# Binder design against nicotinate-nucleotide/dimethylbenzimidazole phosphoribosyltransferase

Target, from Hyphomicrobiales: MKKHLALAAVVLLAATGAQAQQSQQKIAVKNRDMIVAITSEQLEDKIVGKPEIFQRRNIAYAIGMTRSLHRACTILSAEDSARLERLERAYRTRKASNEIDAAMQAMVLGELDNGASDTAALLGRYDCAALERAKLTGPLLAFWNKYLPRLAG

Starting minibinder: MKKKLQKIFAQIKAANTIEEWKALKKELEDILKYDKDLTKKDKVIIYFLIWLSEQKIEQKKEELAAQ

All structures and outcomes here are computed predictions, and none has been confirmed by experiment.

## Variant 1

Q: What predicted verdict would you give the binder mutations L5R and F48K?

A: Unfavourable; predicted binding drops sharply. Binder F48, on helix 3, lies against target I100, A103, M104 and M107, while L5, on helix 1, only grazes I100. The variant has no reliable placement. Putting a charged lysine on that nonpolar patch is probably costly, though L5R may contribute.

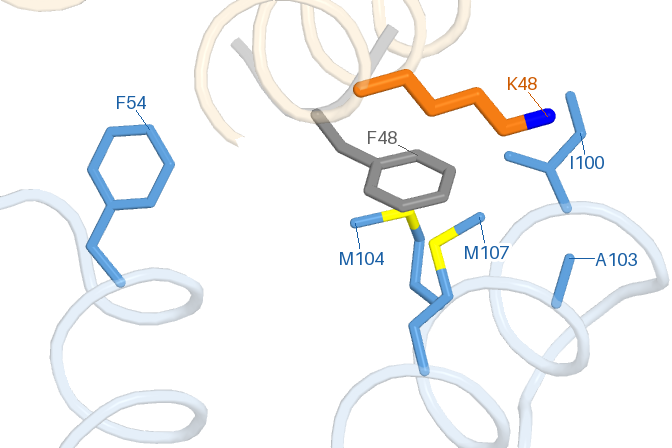
F48K near target F54, I100, A103, M104 and M107, with the old side chain gray, the new one orange and target residues blue. Each close-up shows one of several predicted models, with close polar atoms joined by dashes; only those that persist from model to model count as bonds in the text.

## Variant 2

Q: Is the F9V, E62Q variant predicted to be the better binder?

A: No, it is predicted to be far worse, with no dependable pose. Binder F9, on helix 1, covers target E99, I100 and A103, and valine may be too short to replace it. E62, on helix 3, merely brushes target M1.

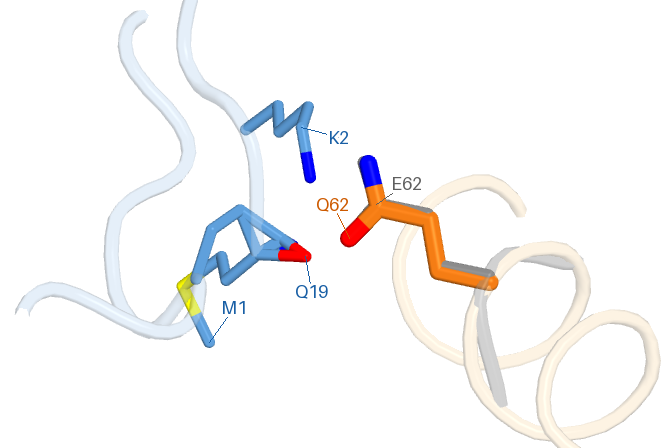
E62Q, overlaid on the earlier pose, near target M1, K2 and Q19.

## Variant 3

Q: F9I with E54F would impair recognition of the target. True?

A: True; predicted recognition is severely impaired, and the docking becomes uncertain. Isoleucine keeps binder position 9 hydrophobic but lacks the broad ring, so greasiness alone may not suffice. Binder E54, on helix 3, has no consistent target contact to lose.

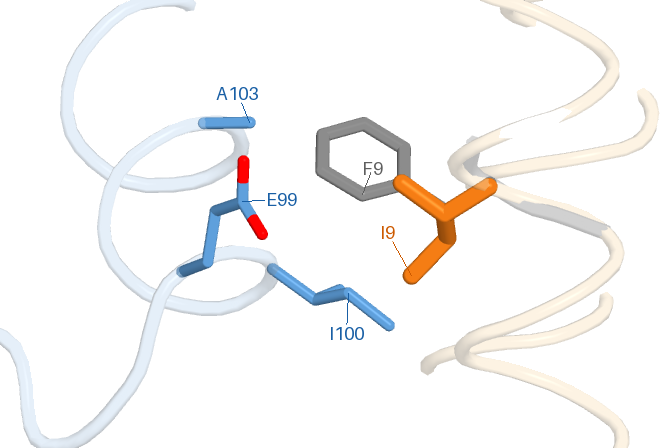
F9I, overlaid on the earlier pose, near target E99, I100 and A103.

## Variant 4

Q: How would you judge I45F with Q55Y for predicted binding?

A: Unfavourably; predicted binding falls steeply, leaving no trustworthy pose. Both sit on helix 3, where binder I45 rests on target I100 and Q55 has no regular partner. A ring at 45 may crowd the fit, although the tyrosine could also interfere.

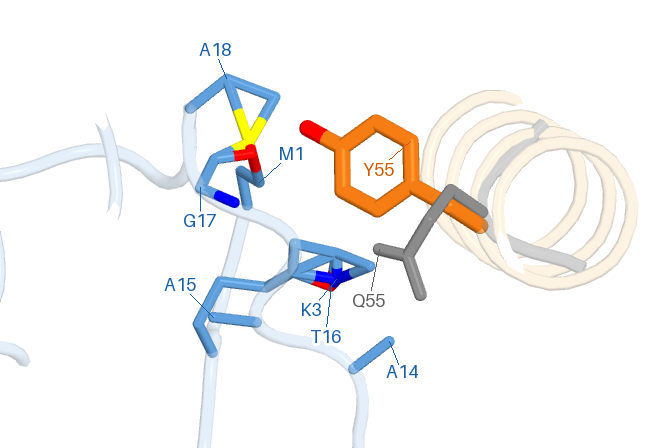
Q55Y, overlaid on the earlier pose, near target M1, K3 and A14 through A18.

## Variant 5

Q: Is the F9L, K13R variant predicted to bind better?

A: No, it is predicted to be worse, and its placement is uncertain. Binder K13, on helix 1, forms a salt bridge with target E99, which F9 also touches. Arginine keeps the charge and leucine the hydrophobicity, so side-chain shape may matter here.

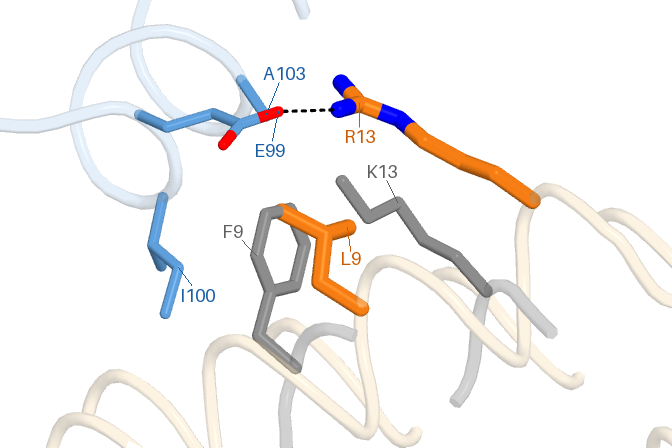
F9L and K13R near target E99, I100 and A103.

## Variant 6

Q: I45F with Y47M would impair target recognition. True?

A: True; predicted recognition suffers badly, with no convincing pose. Binder Y47, on helix 3, leans on target P51 and F54, both natural partners for an aromatic ring. Methionine removes that ring, but I45F also appears in the much poorer variant 4, so either mutation could be responsible.

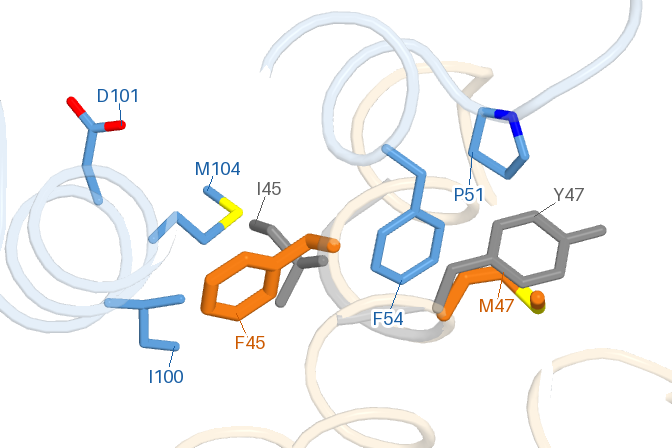
Y47M and I45F, overlaid on the earlier pose, near target P51, F54, I100, D101 and M104.

## Variant 7

Q: What is your verdict on V44I with F48I for predicted binding?

A: Unfavourable; predicted binding goes far down, and no firm pose emerges. Binder V44, on helix 3, touches target I53 and grows slightly, while position 48 shrinks. Isoleucine may cover the nonpolar patch around target M104 less well than phenylalanine does.

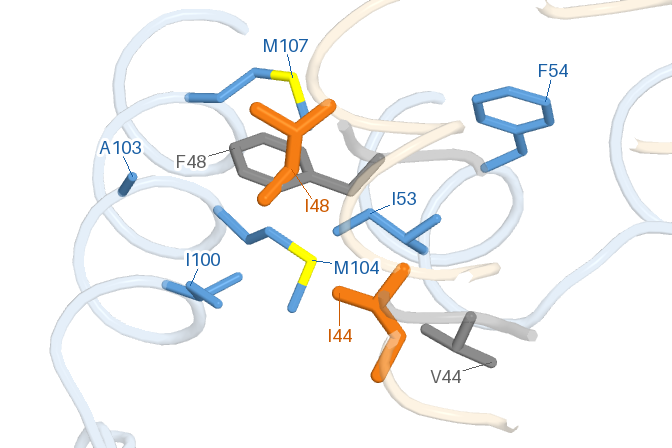
F48I and V44I near target I53, F54, I100, A103, M104 and M107.

## Variant 8

Q: Is the K2F, Q6E variant predicted to be the better binder?

A: Yes, it is predicted to be better and becomes the working design. At the start of helix 1, binder K2 has no lasting contact, whereas F2 settles against target N98 and I100. Position 6 only skims I100 before and after. The ring plausibly extends the buried surface, but the pose also shifts and neither mutation is tested alone.

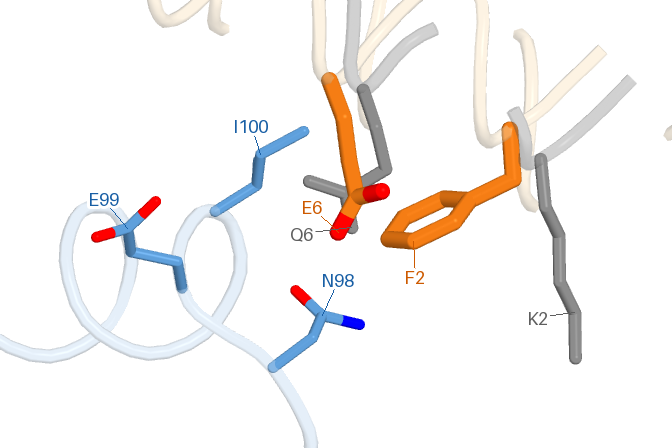
K2F and Q6E near target N98, E99 and I100.

## Variant 9

Q: F9L with E62N would impair target recognition. True?

A: True; predicted recognition falls far below that of the working design, without a reliable pose. Binder E62 has no stable contact here, so suspicion falls on the loss of the F9 ring from target E99, I100 and A103.

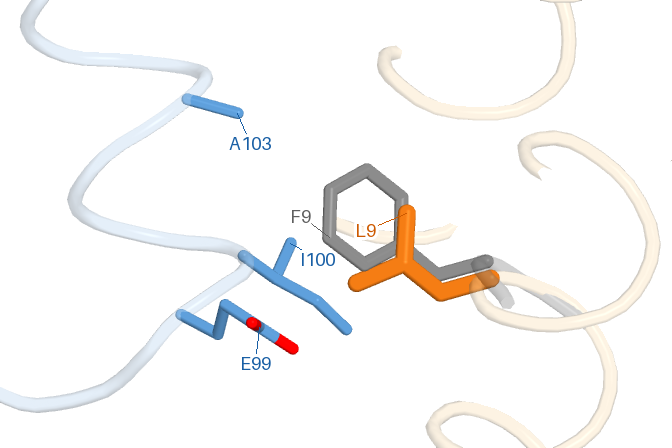
F9L, overlaid on the earlier pose, near target E99, I100 and A103.

## Variant 10

Q: What predicted verdict would you give V44P with F48K?

A: Unfavourable; predicted binding plunges, and the placement is unresolved. In the working design, binder V44 touches target I53 and M104. Proline can disrupt a helix, and lysine again brings charge to the nonpolar patch under F48. Either could explain the loss.

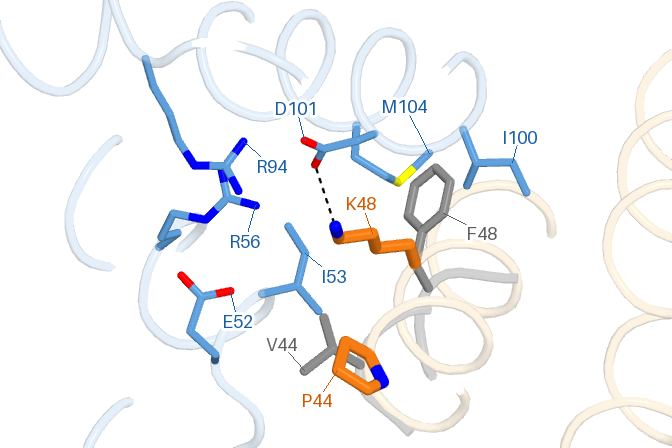
F48K and V44P near target E52, I53, R56, R94, I100, D101 and M104.

## Variant 11

Q: Is the W21F, D37N variant predicted to bind better?

A: Yes, it is predicted to be better, and both mutations join the working design. Binder position 21 is on helix 2 and position 37 is in a loop. Neither consistently touches the target before or after, so contacts do not explain the gain.

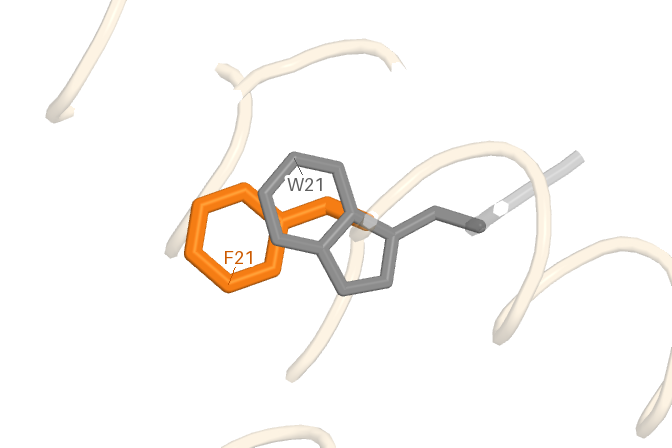
W21F, with no target residue close enough to be drawn.

## Variant 12

Q: F9V with Y47W would impair target recognition. True?

A: True; predicted recognition is greatly weakened, with no credible pose. Valine again removes the binder's ring at position 9. Tryptophan might fit target P51 and F54 less well than Y47, but it cannot be judged separately.

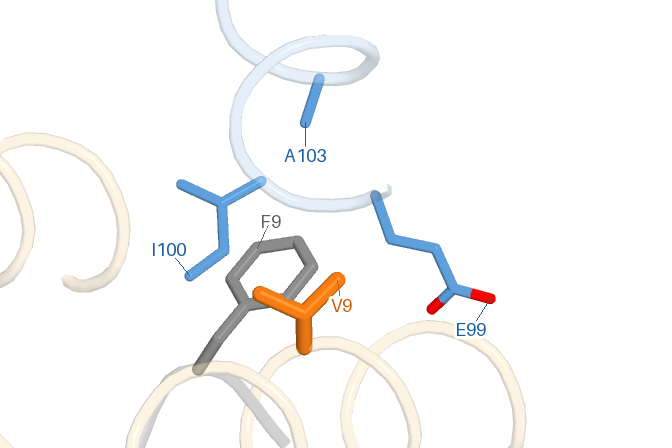
F9V near target E99, I100 and A103.

## Variant 13

Q: How would you judge F2L with L5M for predicted binding?

A: Neutral; predicted binding is about flat, and the working design keeps F2 and L5. Binder L2 holds on to target N98 but loses I100, which M5 only grazes, as L5 does. Binder E6 now rests on I100, perhaps making up the difference.

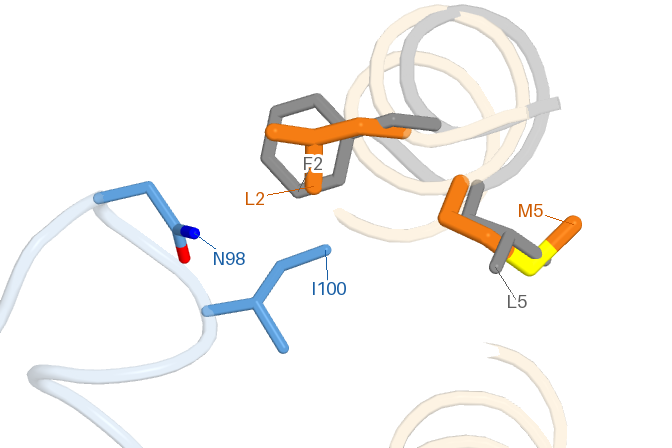
F2L and L5M near target N98 and I100.

## Variant 14

Q: Is the F9T, Q59L variant predicted to be the better binder?

A: No, it is predicted to be far worse and cannot be placed with confidence. Small, polar threonine seems a poor substitute for binder F9 against target I100 and A103. Binder Q59, on helix 3, has no persistent contact, making it the less likely cause.

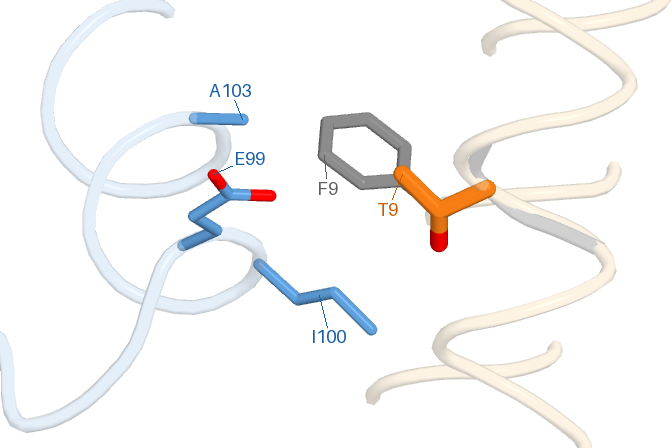
F9T, overlaid on the earlier pose, near target E99, I100 and A103.

## Variant 15

Q: V44N would impair target recognition. True?

A: Not true; predicted recognition improves, and N44 enters the working design. Like valine, the binder's asparagine lies against target I53, but it also hydrogen-bonds to the backbone of E52 and I53. The pose shifts, and binder F48 loses touch with target I100. This lone mutation earns the credit, probably because its amide makes bonds that valine, isoleucine and proline side chains cannot.

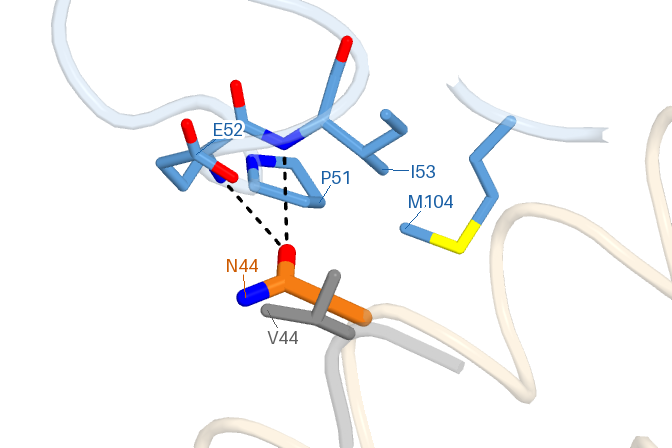
V44N near target P51, E52, I53 and M104.

## Variant 16

Q: What is your verdict on F9Y with W51R for predicted binding?

A: Unfavourable; predicted binding drops sharply, so neither mutation is kept. Binder W51, on helix 3, lies against target F54 and M107. R51 keeps only M107 and brings positive charge close to target R57, where repulsion is likely. Binder Y9 retains target E99 and I100 but loses A103, so it may share the blame. Binder F48 regains I100, without rescuing the variant.

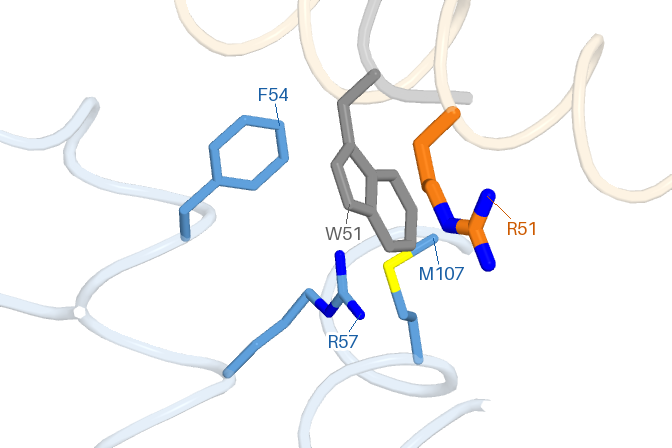
W51R near target F54, R57 and M107.

## The resulting design

The best design overall is variant 15, carrying K2F, Q6E, W21F, D37N and V44N. It is predicted to bind far better than the starting minibinder, with a confidently modelled interface.

Final sequence: MFKKLEKIFAQIKAANTIEEFKALKKELEDILKYDKNLTKKDKNIIYFLIWLSEQKIEQKKEELAAQ

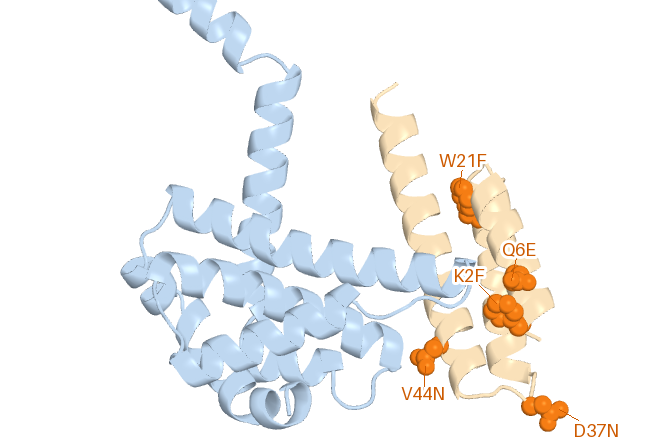
The final complex, with the target pale blue, the binder pale orange and side chains that differ from the start as orange spheres.

## What this target wants

The predictions favor aromatic side chains over a largely nonpolar surface. Binder F9 covers target E99, I100 and A103, and F48 covers A103, M104 and M107. Binder Y47 meets target P51 and F54, while W51 meets F54 and M107. Branched, nonpolar I45 suits target I100, and a hydrophobic residue at binder position 2 reaches N98, with phenylalanine also touching I100.

Polar groups are favored where they have a partner: binder K13 with target E99, and binder N44 with the backbone of target E52 and I53.

The predictions discourage smaller, nonaromatic residues at binder positions 9 and 48, charge at 48, a bulky ring at 45, proline at 44, replacement of Y47, and positive charge at 51 beside target R57. These warnings all come from paired mutations, so each is an inference, best supported where the same position gives losses repeatedly, as 9 and 48 do.